Notes on a minibinder for a response regulator receiver protein

The target was a response regulator receiver protein from Cyanophyceae; the sequence shown may be one domain of it.

Target sequence: MDTLQQSVHSEPTYMVTKGIGCLKKTPLILAVDDDEDNLLLLTYTLEPLNCSVITAVDGQTALNKARSEQPDLILLDIMLYPIDGIQIVSELKQDPNTKDIPVVAVTALARSDDRERILTAGCNDYISKPYMLDEMEAIIRRYLC

Starting binder, 86 residues: PSPEEELAEVIRELKRLRRKFLKKAKRKEKKGEATEEQKEEARRLLDRLWVVITLLEIAREGGHPSPSGRPEIVREFAEPVEEIFQ

Predicted complex (target, then binder):
Amino acid sequence: MDTLQQSVHSEPTYMVTKGIGCLKKTPLILAVDDDEDNLLLLTYTLEPLNCSVITAVDGQTALNKARSEQPDLILLDIMLYPIDGIQIVSELKQDPNTKDIPVVAVTALARSDDRERILTAGCNDYISKPYMLDEMEAIIRRYLC
Amino acid sequence: PSPEEELAEVIRELKRLRRKFLKKAKRKEKKGEATEEQKEEARRLLDRLWVVITLLEIAREGGHPSPSGRPEIVREFAEPVEEIFQ
Repeated sequence: MDTLQQSVHSEPTYMVTKGIGCLKKTPLILAVDDDEDNLLLLTYTLEPLNCSVITAVDGQTALNKARSEQPDLILLDIMLYPIDGIQIVSELKQDPNTKDIPVVAVTALARSDDRERILTAGCNDYISKPYMLDEMEAIIRRYLC
Repeated sequence: PSPEEELAEVIRELKRLRRKFLKKAKRKEKKGEATEEQKEEARRLLDRLWVVITLLEIAREGGHPSPSGRPEIVREFAEPVEEIFQ
């Protein structure tokens, strides 16, 4: 039911008859960072991957876009102001409409207990700042392929 | 200026260089004026800027006047910023 409502497919009947392939779509990434320049950089560097990137500069916008746009992956900078990124992860994972969207935390936190806190909140993975761009590409491919 | 003020100024200047360069790179690519080699060079420069800026920001939040936060590092990036899309 909800999968059909989230699809932009024009076909009234679904769908997969035995032997018929699924429609391809460009993956959609929601990138969340309160620094607009970081988002611009990320959008530029991800362009060759043939992913669509949408952005949010705060947690509430991120929640709204996760619900309305249904991204295939969320890249979330944990250090958001004023809403703690951990709280945003918790809200995403409690909502049936967004709980299945993979969330990769982007973090400067170095201690093992901080990383455990991120994963316990429901993040599927994390990447430490500063990351190399090929490192970011690898984690994106892991969750989109 | 204090070491804390100097670090903040270095971060601001590096971010200004990154913004200027990124806008130039996007414009060149949109006009079809960037070779594949220039695109790769731009990526490497942006990656290095990202790493340096992030490390300096982490150092500033920890209250350390970073040795890497010296004004000379701004010049190290200013030259490639001007040269890649010559």

Nothing here was measured in a laboratory: the structures were computed, and each effect was called from a structure prediction model's own score for the interface.

1. The first variant carried one mutation, G62Q, on the binder's helix 2. Against the working design, it tied on predicted affinity. G62 had no steady contact with the target, and neither did Q62. The longer, polar side chain probably changed little because it had nothing to touch. The working design kept G62.

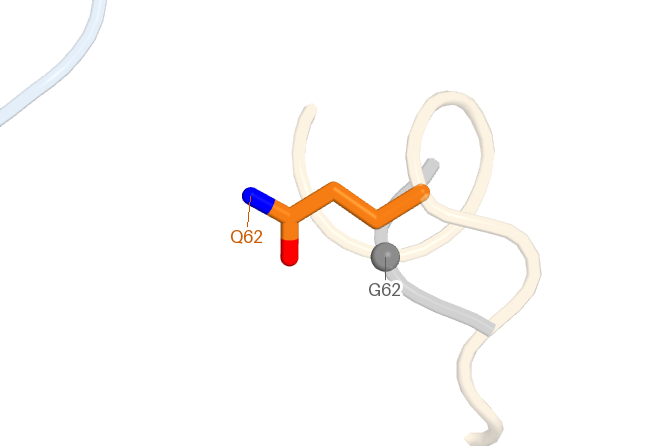
Close-up of G62Q, with the old side chain in gray and the new one in orange; no target residue is close enough to be drawn. Only one of the repeated predictions is pictured each time, with dashes for its possible hydrogen bonds; the text follows the consensus of the predictions, so the two can differ.

2. The second variant combined R19L and L22F on helix 1 with I58R on helix 2. Predicted outcome: a large loss of affinity. In the working design, R19 formed a salt bridge with target D37, L22 packed on target L40, L41 and Y44, and I58 packed on target A108. The variant's modelled pose was too uncertain for its new contacts to be read. Losing the positive charge opposite D37 may have contributed, but the three mutations were not separated. None was kept.

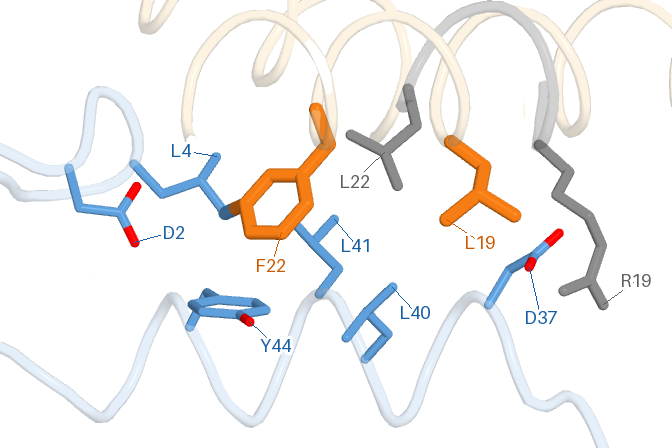
Close-up of R19L and L22F, with target residues D37, L40, L41 and Y44 among those drawn.

3. The third variant combined R19H and E29I on helix 1 with L46F on helix 2. The change was predicted to hurt binding, and by a wide margin. Before it, R19 paired with target D37, E29 hydrogen-bonded to target Y44 while sitting near the like-charged E47, and L46 packed on target L41 and Y44. Again the new pose could not be trusted, so the contacts don't say which mutation did the harm. All three were dropped.

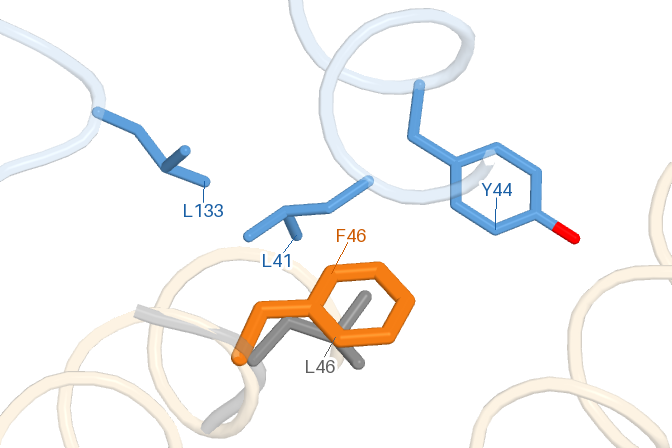
Close-up of L46F, with target residues L41, Y44 and L133 drawn.

4. The fourth variant tested R43Q alone, on helix 2. Predicted call: reduced binding, a plain loss. R43 had packed on target P48. Q43 instead hydrogen-bonded to target T45 and packed on target L133, so the loss came despite new contacts. One possible reason is the missing positive charge, since target E47 lies nearby. R43 stayed.

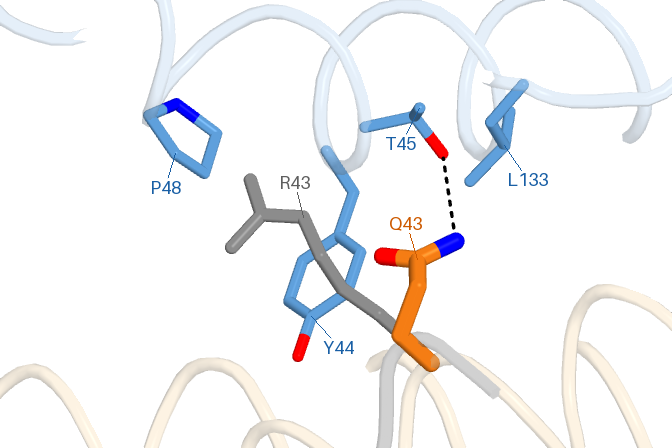
Close-up of R43Q, with target residues Y44, T45, P48 and L133 drawn.

5. The fifth variant combined D47H, W50Q and G62Q, all on helix 2. Against the working design, it won on predicted affinity, plainly. D47 had packed on target M132 and L133 and hydrogen-bonded to the backbone of L133; H47 packed on Y131 and L133 and hydrogen-bonded to the backbone of Y131. W50 had packed on target L41, K129, P130 and Y131, with a hydrogen bond to the backbone of Y131; Q50 kept only L41 and gained a hydrogen bond to target N38. That polar match may have helped, but D47H and W50Q were not separated. G62Q had tied alone, so it was an unlikely source of the gain. All three were carried forward.

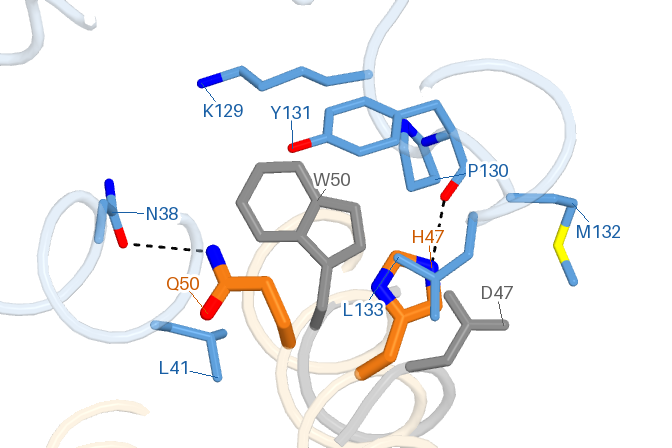
Close-up of D47H and W50Q, with target residues N38, L41, K129, P130, Y131, M132 and L133 drawn.

6. The sixth variant carried T54D on helix 2. Predicted outcome: no change in affinity. Both T54 and D54 packed on target K129 and P130. An acid near K129 is a reasonable charge match, yet no salt bridge to it was modelled. Elsewhere, R43 gained a salt bridge with target E47 while Q50 lost its hydrogen bond to N38. T54 stayed.

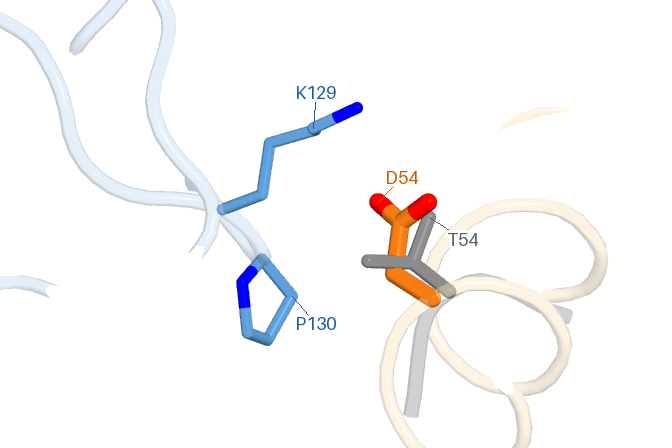
Close-up of T54D, with target residues K129 and P130 drawn.

7. The seventh variant carried K26I on helix 1. The change was predicted to help binding, a plain gain. K26 had packed on target Y44; I26 packed on both L40 and Y44. A greasy side chain probably suited these neighbours better than a charged one. Nearby, L22 regained its packing on L41 and A25 its packing on Y44. I26 was carried forward.

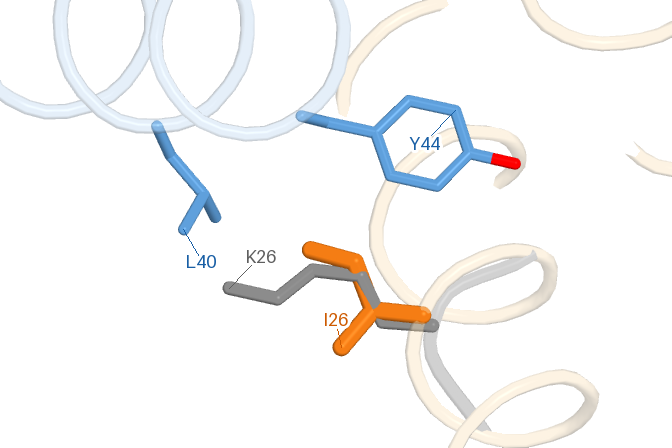
Close-up of K26I, with the old binder laid onto the new pose and target residues L40 and Y44 drawn.

8. The eighth variant combined E29V on helix 1 with Q50I on helix 2. Predicted call: much reduced binding. E29 had packed on target Y44, close to the like-charged E47; V29 packed on E47 instead. Q50 and I50 both packed on target L41. R43 also lost its salt bridge with E47, and R18 its hydrogen bond to N38. Trading polar side chains for greasy ones may have cost favourable interactions, but the two mutations were not separated. Neither was kept.

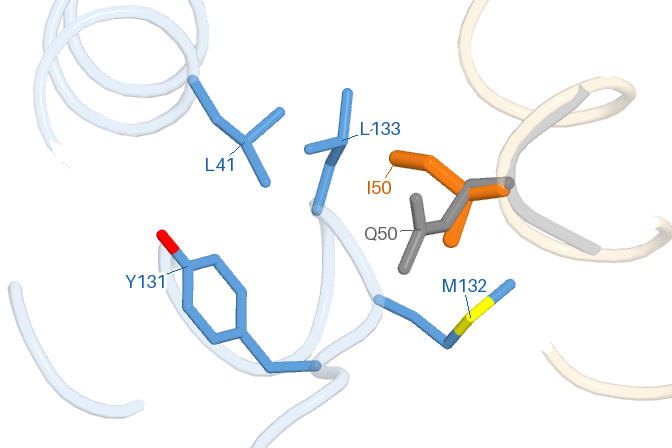
Close-up of Q50I, with the old binder laid onto the new pose and target residues L41, Y131, M132 and L133 drawn.

9. The ninth variant combined K39A and I58Q, both on helix 2. Against the working design, it won on predicted affinity, again plainly. K39 and A39 both made only slight contact with target Y44. I58 had packed on target A108, whereas Q58 hydrogen-bonded to the backbone of K129. The binder's pose shifted, and R43 now packed on target Y14 too. The new hydrogen bond is a plausible reason, though the pair was not split. Both mutations were carried forward.

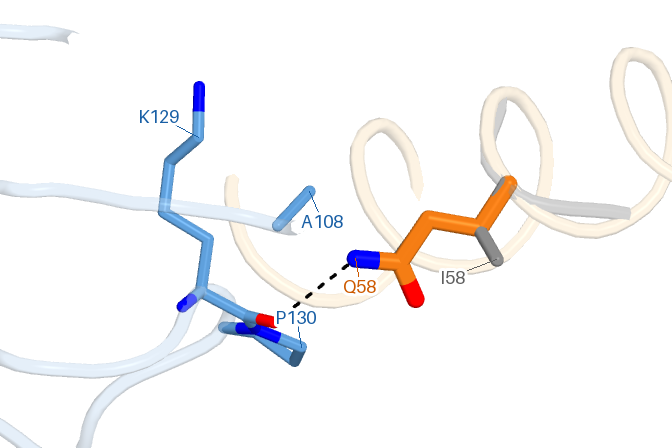
Close-up of I58Q, with the old binder laid onto the new pose and target residues A108, K129 and P130 drawn.

10. The tenth variant combined R18Y and I26M, both on helix 1. Predicted outcome: a plain loss of affinity. R18 had hydrogen-bonded to target N38. Y18 kept a hydrogen bond there, added one to the backbone of D37, and packed on D37 and L41. M26 packed on target L40 and Y44, just as I26 had. The contacts therefore don't explain the loss, although tyrosine did remove a positive charge beside D37. R18 and I26 stayed.

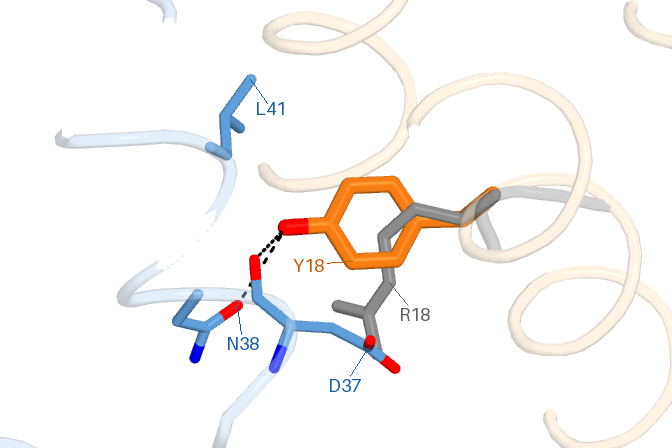
Close-up of R18Y, with the old binder laid onto the new pose and target residues D37, N38 and L41 drawn.

11. The eleventh variant carried G69D, in a loop of the binder. The change was predicted to be neutral for binding. G69 had no steady contact with the target, and D69 came only marginally near target Q5. A new charge with so little to meet probably had little to do. R43 lost its packing on Y14, with no predicted penalty overall. G69 stayed.

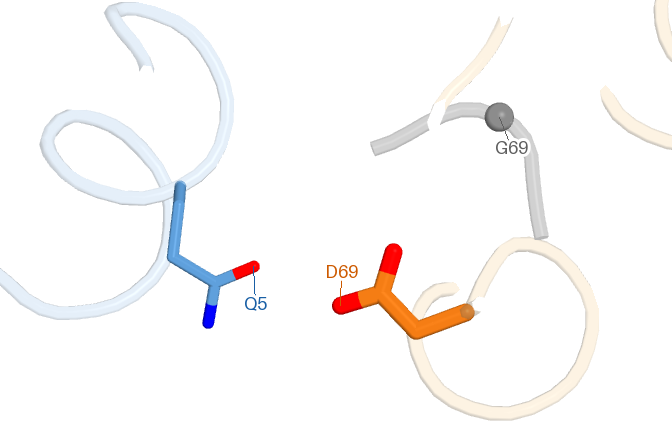
Close-up of G69D, with the old binder laid onto the new pose and target residue Q5 drawn.

12. The twelfth variant combined K23L on helix 1 with T54D and E61A on helix 2. Predicted call: no effect on binding. K23 had no steady target contact, and L23 made only a faint one with L40. Residue 54 packed on target K129 and P130 before and after. Residue 61 had no steady contact either way. These sites probably contributed little to the difference between the designs. None of the mutations was kept.

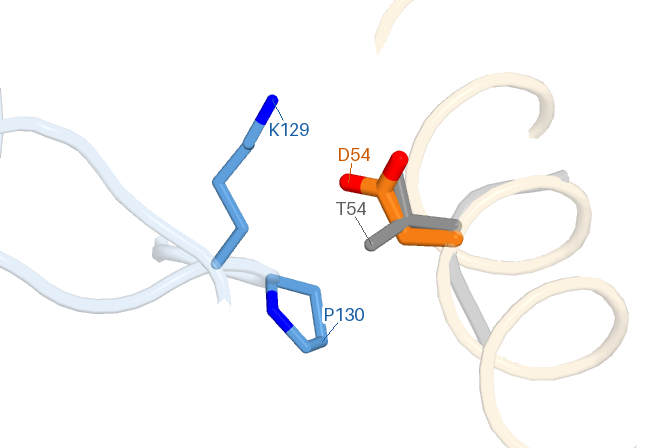
Close-up of T54D from the triple variant, with target residues K129 and P130 drawn.

13. The thirteenth variant combined A25V on helix 1 with R43Q on helix 2. Against the working design, it lost on predicted affinity, plainly. Residue 25 packed on target Y44 in both versions. R43 had packed on target Y14, Y44 and P48, hydrogen-bonded to the backbone of Y44 and paired with E47; Q43 packed only on L133. Losing the charge pair is a likely reason, and R43Q had also lost alone, but A25V was never isolated. Both were dropped.

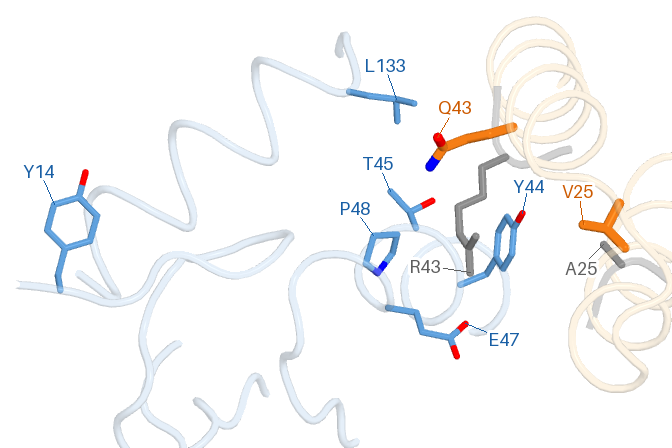
Close-up of A25V and R43Q, with target residues Y14, Y44, T45, E47, P48 and L133 drawn.

14. The fourteenth variant combined Q58I and E61A on helix 2. Predicted outcome: no change in affinity. Q58 gave up its hydrogen bond to the backbone of target K129, and I58 packed on A108, as in the starting binder. Residue 61 again had no steady contact. Polar and greasy side chains may be near equals at 58, which leaves the source of the ninth variant's gain in doubt. Q58 and E61 stayed.

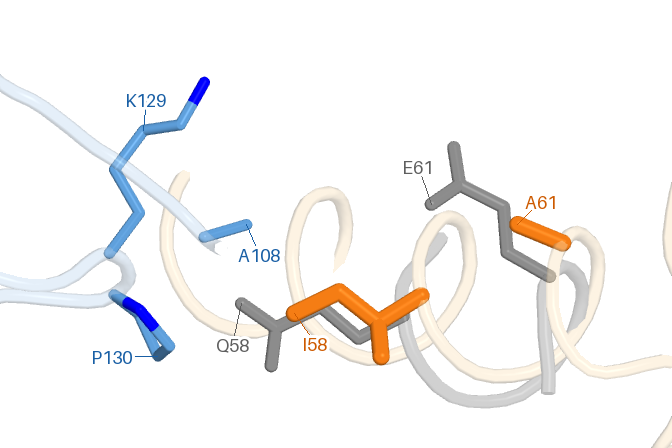
Close-up of Q58I and E61A, with target residues A108, K129 and P130 drawn.

15. The fifteenth variant combined K23L on helix 1 with T54D on helix 2. The change was predicted to be neutral for binding. As before, L23 met target L40 only faintly, and D54 kept the packing of T54 on K129 and P130. The result matched the twelfth variant, so adding E61A there had made no clear difference. K23 and T54 stayed.

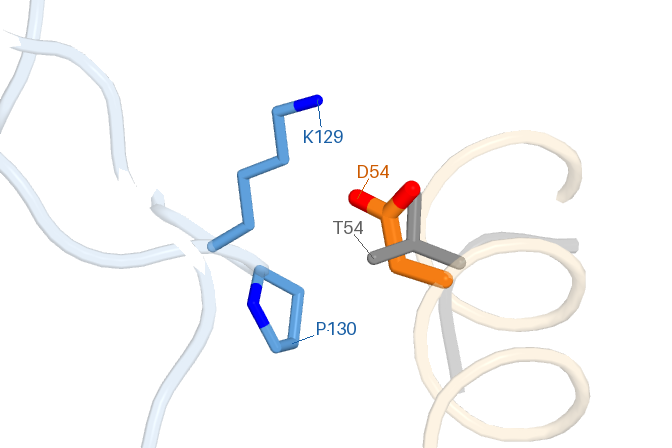
Close-up of T54D from the double variant, with target residues K129 and P130 drawn.

16. The sixteenth variant combined A25Q on helix 1 with E40A and V51L on helix 2. Predicted call: reduced binding, a plain loss. Residue 25 still packed on target Y44, and residue 51 on target P130. E40 had only grazed target Y14, and A40 lost even that. The larger side chains at 25 and 51 may have fitted less well as the pose shifted, but the contacts don't settle it. All three were dropped.

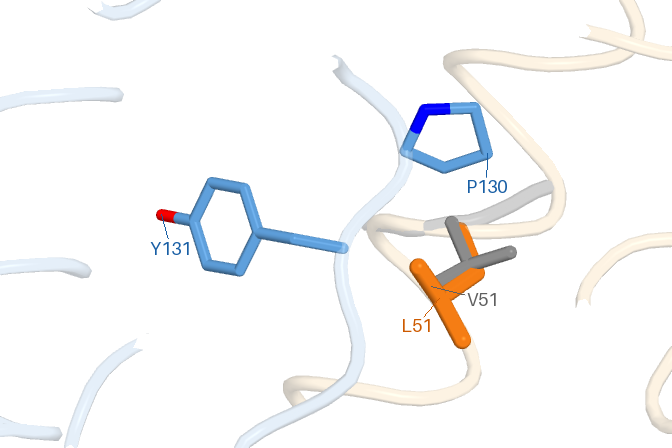
Close-up of V51L, with target residues P130 and Y131 drawn.

17. The seventeenth variant combined R18H and I26L on helix 1 with R43K on helix 2. Against the working design, it lost heavily on predicted affinity. R18 had hydrogen-bonded to target N38; H18 only grazed L41. L26 packed on L40 and Y44 as I26 had. K43 kept the salt bridge with E47 and packed on Y44 and T45, but lost Y14, P48 and the hydrogen bond to the backbone of Y44. Charge alone was probably not enough at 43, though the three mutations were not separated. None was kept.

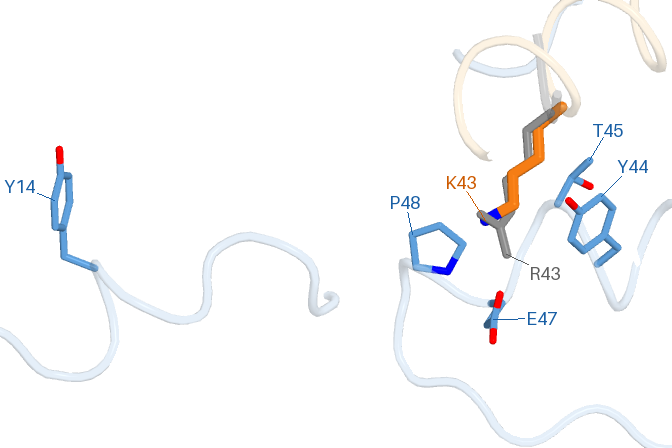
Close-up of R43K, with target residues Y14, Y44, T45, E47 and P48 drawn.

The best design overall was therefore the one from the ninth variant, carrying K26I, K39A, D47H, W50Q, I58Q and G62Q. It was predicted to bind far better than the starting binder.

Final binder: PSPEEELAEVIRELKRLRRKFLKKAIRKEKKGEATEEQAEEARRLLHRLQVVITLLEQAREQGHPSPSGRPEIVREFAEPVEEIFQ

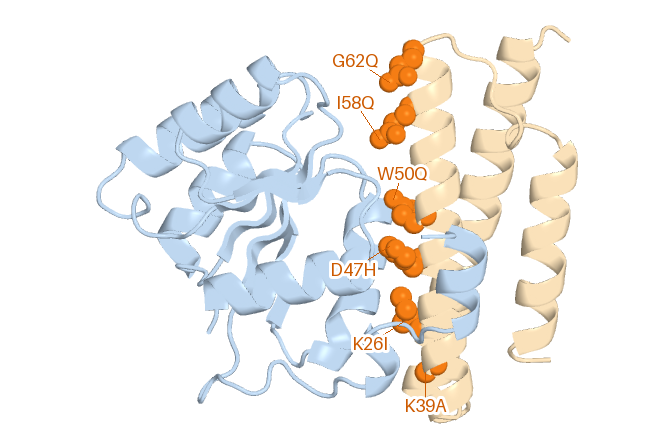
The whole final complex, with the target in pale blue, the binder in pale orange, and the side chains that differ from the start as orange spheres.

What this target wants from a binder

The predictions favored a greasy strip on helix 1 and helix 2, facing target L40, L41 and Y44. Binder L22, I26 and L46 filled it, and K26I was the one gain here that came from a single mutation. Around that strip, the predictions favored polar and charged partners: R18 for target N38, R19 for D37, and E29 for Y44. Replacements at 18, 19, 22, 29 and 46 appeared only in losing combinations, so keeping these residues is the cautious choice, not a proven need.

Position 43 had the clearest demand. Arginine reached target E47, Y44, Y14 and P48; glutamine lost alone and in a pair, and lysine lost in a triple. At 47 and 50, histidine and glutamine were favored together over aspartate and tryptophan, with their separate shares unknown. Small A25 and modest V51 were best left alone, since larger side chains there came only with losses.

Positions 23, 54, 61, 62 and 69 tolerated the changes tried, and 58 seemed to accept either glutamine or isoleucine. What the predictions advise against is removing the arginine at 43, or replacing several contact residues at once.